Designing a minibinder against an HU domain-containing protein

The target is an HU domain-containing protein from Candidatus Aminicenantes bacterium.

Target sequence: MAEEVNAIRAYTPRVEQGKTVEIEDVAALIAGRTTFNGGAVVNLIWELRESITFYALAGRPVHLKGLGTFSPRIDKDGVFSLNYRPDKWLKSELNVKSKFKGNVVNKDMIGQPVTEMIKRWNQEHPDDTIKIKKK

Starting minibinder: SYAEEIVEVQMESGGFPAVVDAVGELLAEDPDLYREVRDILRRRARTSRLARRILRALQRAYRRHRRLLRREQRRERQ

All structures and outcomes here come from computer prediction, not measurement, and real binding may differ.

The starting minibinder is our first baseline, and design 1 applies E5->W + E12->Y to its first helix. E5 lies against the target's V5, and E12 forms a salt bridge with the target's R9. The modelled interface deteriorates, and the binder has no reliable placement. Tyrosine cannot supply the charge that pairs with arginine, and tryptophan may be too bulky, but either substitution could be responsible.

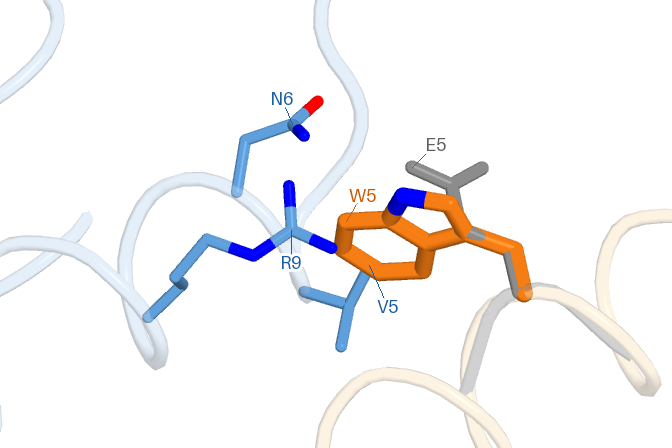
E5->W overlaid on the baseline pose near target V5, N6 and R9, with the old side chain gray, the new one orange and target residues blue. Here and below, any dashes link polar atoms that lie close in one sampled model; the text follows the consensus of the predictions, so the two can differ.

Design 2 makes L26->R in the second helix, where the leucine rests on the target's E4 and I8. Here the modelled interface deteriorates, leaving the binding position uncertain. Arginine might in principle pair with E4, but it probably serves the nonpolar I8 less well than leucine does.

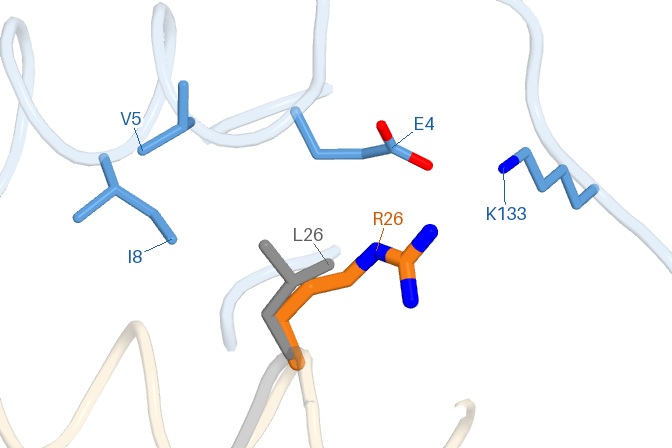
L26->R overlaid on the baseline pose, with target E4, V5, I8 and K133.

Design 3 combines Y2->F + E25->N. Y2 touches the target's E3 and V5 and hydrogen bonds to its E4 and to the backbone of E4 and V5. E25 lies against the target's P113 and V114 and hydrogen bonds to the V114 backbone. The result is a deterioration of the modelled interface, with no dependable pose. Phenylalanine lacks the tyrosine hydroxyl, while asparagine is shorter than glutamate and uncharged, so hydrogen bonds may be lost at either site.

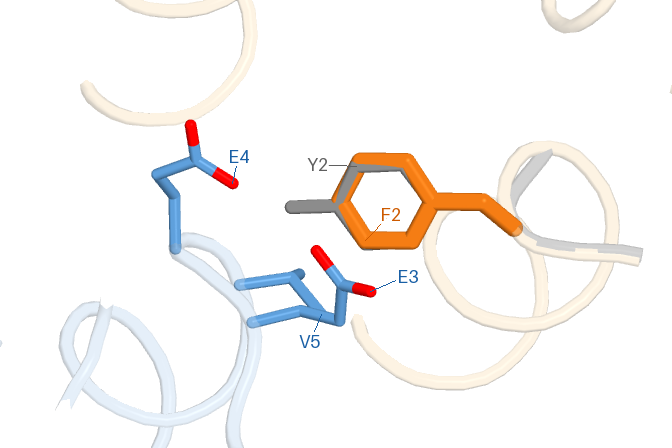
Y2->F overlaid on the baseline pose, with target E3, E4 and V5.

In design 4 the substitutions are I6->V + E12->K. I6 contacts the target's V5, and E12 is the partner of the target's R9. The modelled interface deteriorates, and the prediction settles on no clear arrangement. Lysine would put a positive charge beside arginine, and valine offers less nonpolar surface than isoleucine. Their separate effects are unknown.

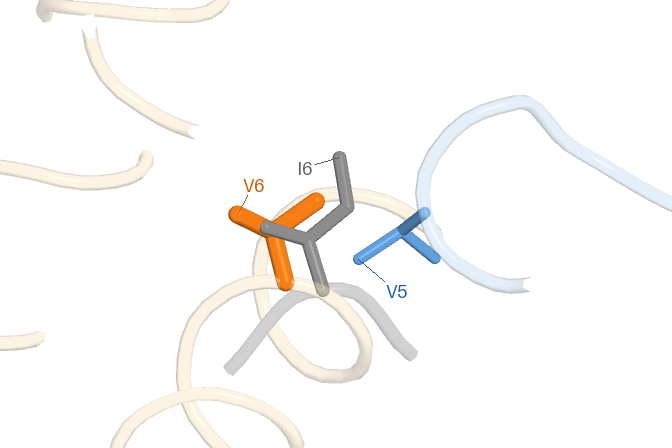
I6->V beside target V5.

Design 5 makes E25->F alone, replacing the glutamate that meets the target's P113 and V114. With this change the modelled interface deteriorates and the pose is no longer well defined. A nonpolar ring might seem to suit proline and valine, but it cannot accept the backbone hydrogen bond from V114, which is probably an important part of what glutamate contributes.

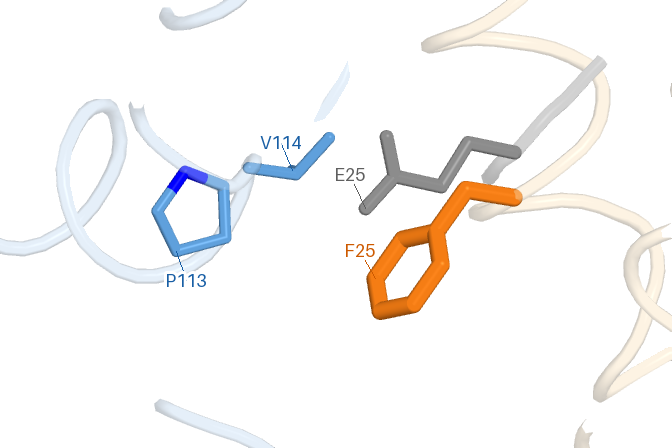
E25->F beside target P113 and V114.

Design 6 is V23->A, at a second-helix position that touches the target's I8. The modelled interface deteriorates, and the binder cannot be placed with confidence. Alanine may be too short to reach I8, leaving a gap in the hydrophobic contact.

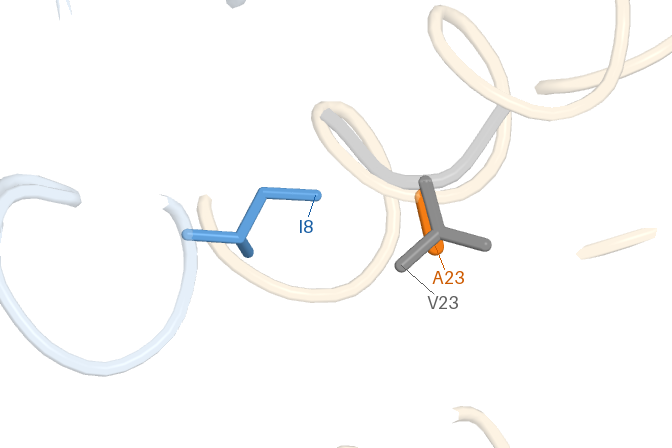
V23->A beside target I8.

Design 7 pairs E25->R + R46->M. E25 holds the backbone of the target's V114, whereas R46, in the third helix, only grazes the target's K76. Deterioration of the modelled interface follows, without a trustworthy pose. Arginine donates hydrogen bonds where glutamate accepts them, which makes position 25 the likelier cause, though R46->M may contribute.

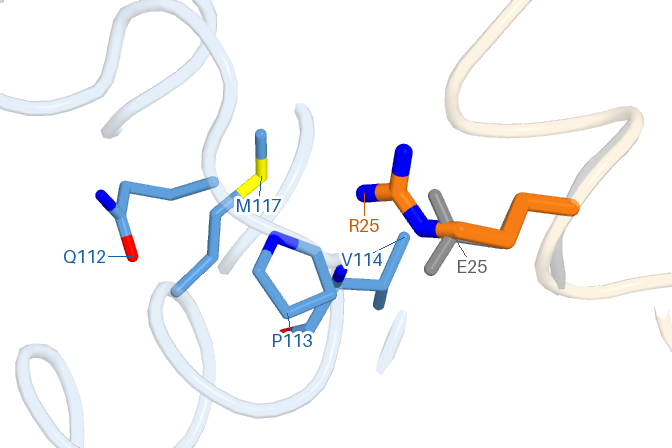
E25->R overlaid on the baseline pose, with target Q112, P113, V114 and M117.

Design 8 introduces Y2->R + E25->M. The old residues hydrogen bond to the target's backbone, Y2 at E4 and V5, and E25 at V114. The modelled interface deteriorates, and where the binder sits is unclear. Methionine is a poor acceptor, and flexible arginine is unlikely to reproduce the fit of a tyrosine ring. Both could matter.

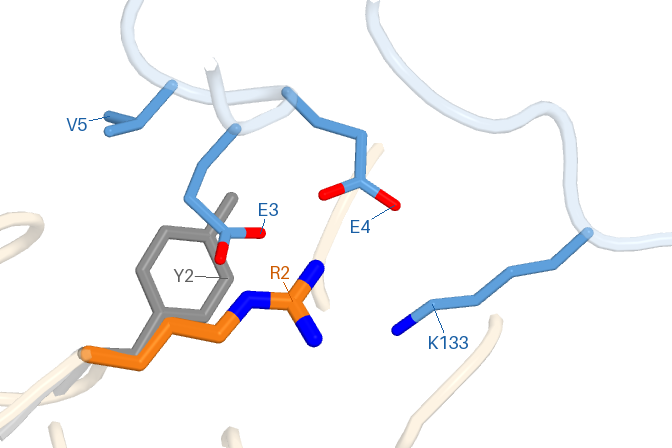
Y2->R overlaid on the baseline pose, with target E3, E4, V5 and K133.

Design 9 makes V19->Y in the second helix, where the valine touches the target's T12. The modelled interface improves, and this design becomes the baseline. Y19 still lies against T12, while the binder's F16 loses its contact with the target's R14. The larger side chain may cover the surface around T12 better, but the contacts alone do not explain the gain.

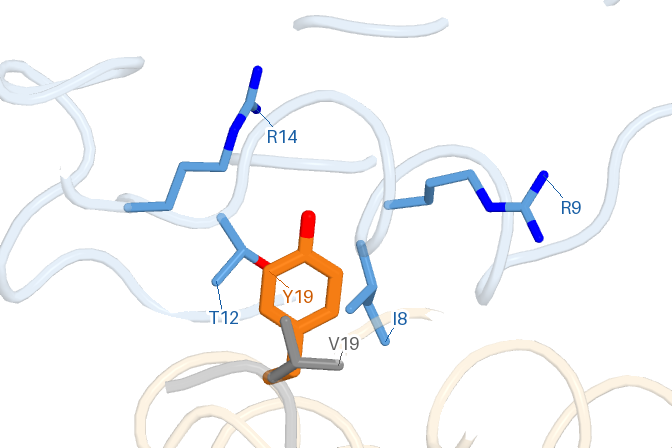
V19->Y with target I8, R9, T12 and R14.

Design 10 adds Y2->D + L26->Y to this baseline. Y2 sits against the target's E3 to V5, and L26 against its E4 and I8. The modelled interface deteriorates sharply, and no reliable pose emerges. Aspartate would bring a negative charge close to two target glutamates, and tyrosine may crowd the space that leucine fills. The loss cannot be divided between them.

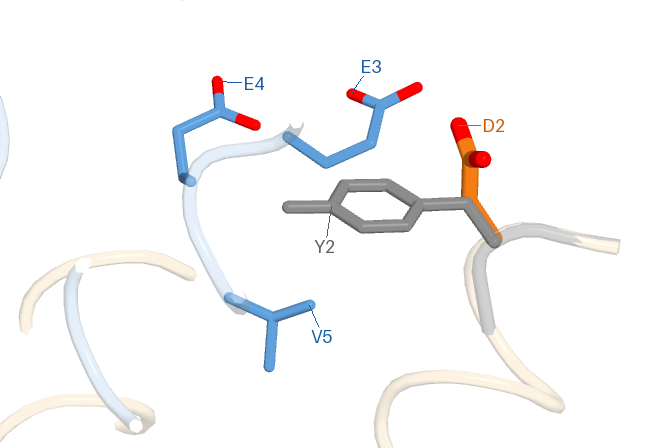
Y2->D overlaid on the baseline pose, with target E3, E4 and V5.

Design 11 makes Y2->V by itself, removing the ring and hydroxyl that engage the target's E3, E4 and V5. The modelled interface deteriorates. The binder shifts, and V2 touches the target's M1, with the former hydrogen bonds gone. The binder's E5 leaves target V5 and V23 leaves target I8, although F16 regains target R14 and Y19 reaches target I8 and R9. This suggests that Y2 helps fix the position of the whole binder, and that new contacts elsewhere do not make up for it.

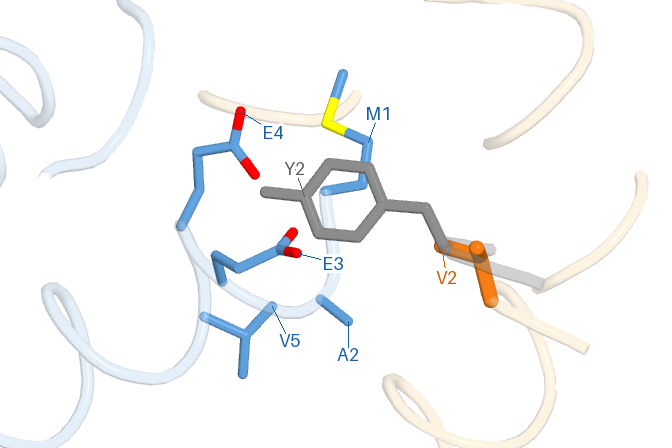
Y2->V with target M1, A2, E3, E4 and V5.

Design 12 is L26->I, an exchange of isomers at the position touching the target's E4 and I8. The modelled interface deteriorates, and the placement becomes doubtful. Isoleucine is similarly hydrophobic but branches closer to the backbone. Taken with the arginine and tyrosine variants, this suggests that the site depends on leucine's shape as well as its nonpolar character.

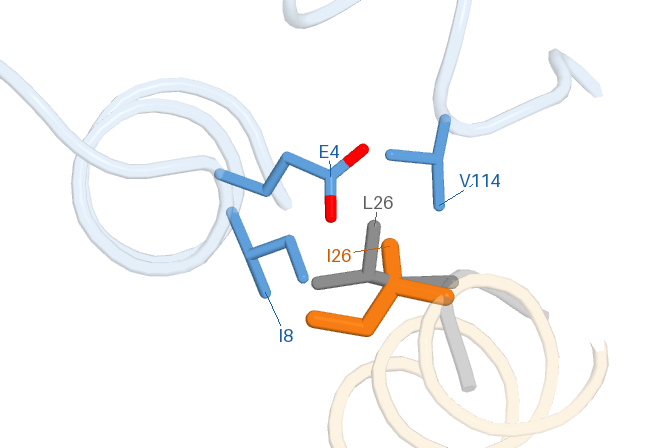
L26->I with target E4, I8 and V114.

Design 13 brings together E5->K + E25->F. E5 contacts the target's V5, and E25 its P113 and V114. A large deterioration of the modelled interface results, with no settled pose. E25->F was already unfavorable alone, on the earlier baseline. Lysine at position 5 may add to the loss, perhaps through its charge near the target's R9, but it has not been isolated.

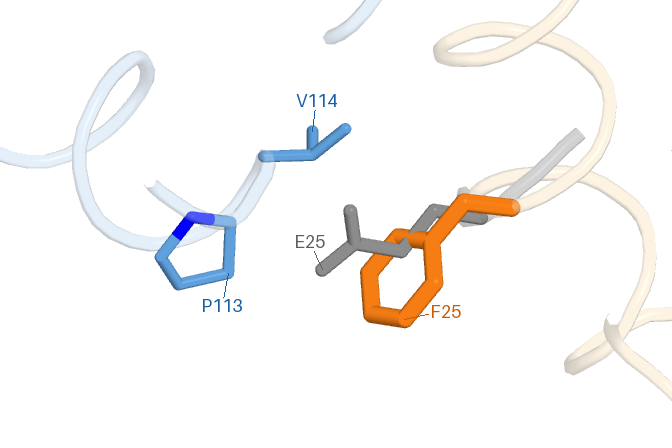
E25->F beside target P113 and V114.

Design 14 makes E12->Y + E25->I, replacing the glutamates that bond to the target's R9 and V114 backbone. The modelled interface deteriorates markedly, and the prediction cannot locate the binder with confidence. Tyrosine cannot form the salt bridge and an isoleucine side chain cannot accept the hydrogen bond, so two polar anchors are probably lost together.

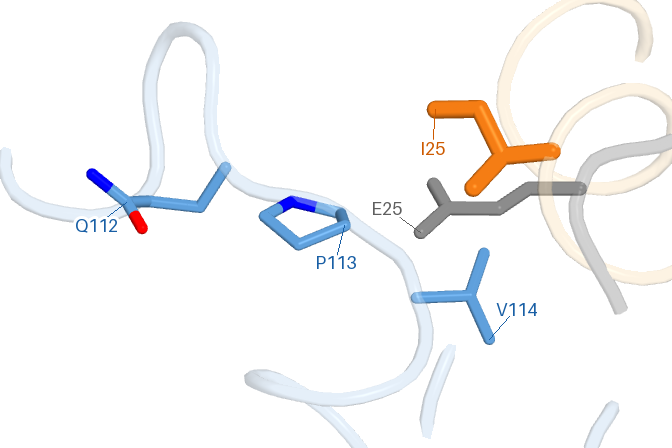
E25->I with target Q112, P113 and V114.

Design 15 makes F16->N in the loop between the first two helices. In the current baseline, F16 has no persistent contact with the target. The modelled interface improves, and N16 is carried forward with Y19. N16 only brushes the target's P13 and R14, but Y19 now lies against the target's I8 and R9 and hydrogen bonds to the R9 backbone. The benefit may be indirect, with the changed loop letting Y19 settle more closely.

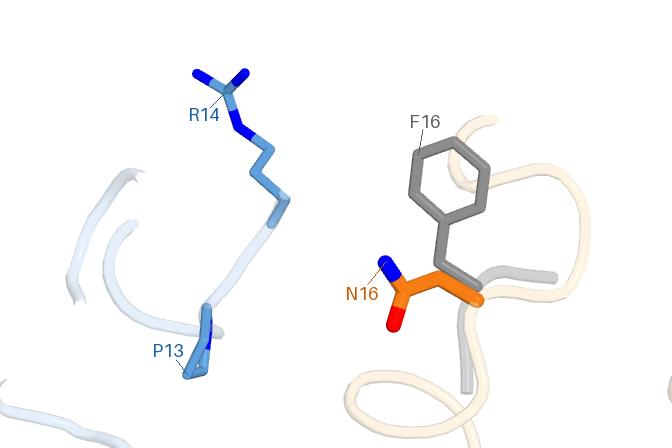
F16->N beside target P13 and R14.

Design 16 applies V9->M + N16->Y. V9, in the first helix, touches the target's V5 and R9, and N16 lies just at the edge of the target's P13 and R14. The modelled interface improves, so both substitutions enter the baseline. M9 keeps the same partners as valine, while Y16 rests on the target's R14 and hydrogen bonds to its V15 backbone. A ring that can lie along arginine and also offer a hydroxyl is a plausible source of the gain, although methionine may share the credit.

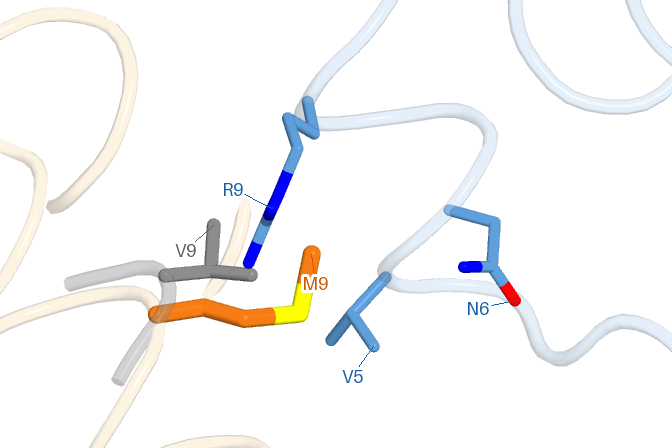
V9->M with target V5, N6 and R9.

Design 17 makes M9->V + Y19->L. M9 contacts the target's V5 and R9, and Y19 at this stage contacts its I8 and T12. The modelled interface improves, and both substitutions are kept. V9 and L19 have the same target partners as the residues they replace, so the contacts do not show why. Leucine may fit more neatly now that Y16 is present, but the return to valine could also help.

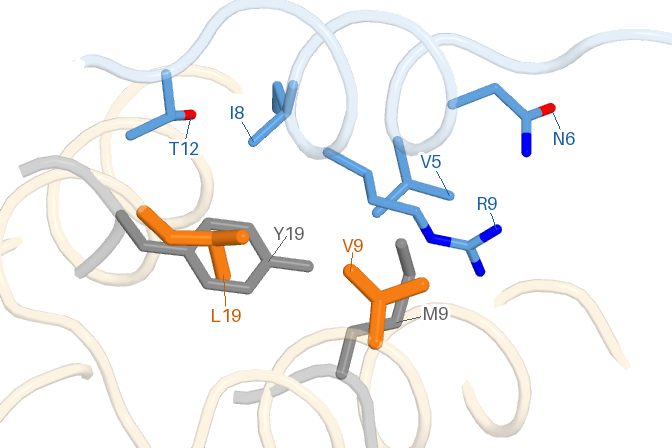
M9->V + Y19->L with target V5, N6, I8, R9 and T12.

Design 17 is the best overall, with a confidently predicted interface that is greatly improved over the start. Its net changes are only F16->Y + V19->L. It also shows contacts from the binder's A18 to target P13 and from A22 to target M117.

Final minibinder: SYAEEIVEVQMESGGYPALVDAVGELLAEDPDLYREVRDILRRRARTSRLARRILRALQRAYRRHRRLLRREQRRERQ

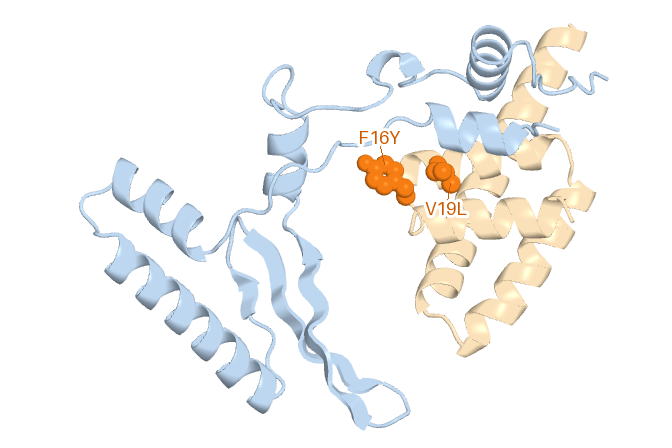
The final complex, with the target pale blue, the binder pale orange and side chains that differ from the start shown as orange spheres.

The predictions favor a binder that covers the target's V5 and I8 with closely fitting side chains. Binder I6 and V9, along with E5, lie against target V5, while L19, A22, V23 and L26 gather around target I8. Position 23 prefers valine to the smaller alanine, and position 26 prefers leucine even to isoleucine. Position 19 accommodates more bulk than the starting valine, with leucine in the best combination.

Around this core, the predictions favor specific polar partners: tyrosine at binder position 2 for the target's E3 to V5, glutamate at 25 for the V114 backbone, and tyrosine at 16 for R14 and the V15 backbone. Glutamate at 12 pairs with the target's R9. The support for E12 and Y16 comes from paired substitutions and is less direct.

The predictions argue against trading the acceptor at binder position 25 for a hydrophobic group, giving up the tyrosine at 2, shrinking 23, or reshaping or charging 26. Removing the negative charge at 12 is probably also best avoided. The gains seen here all involve positions 16 or 19, where the binder meets the target from I8 to V15, with the other anchors left in place.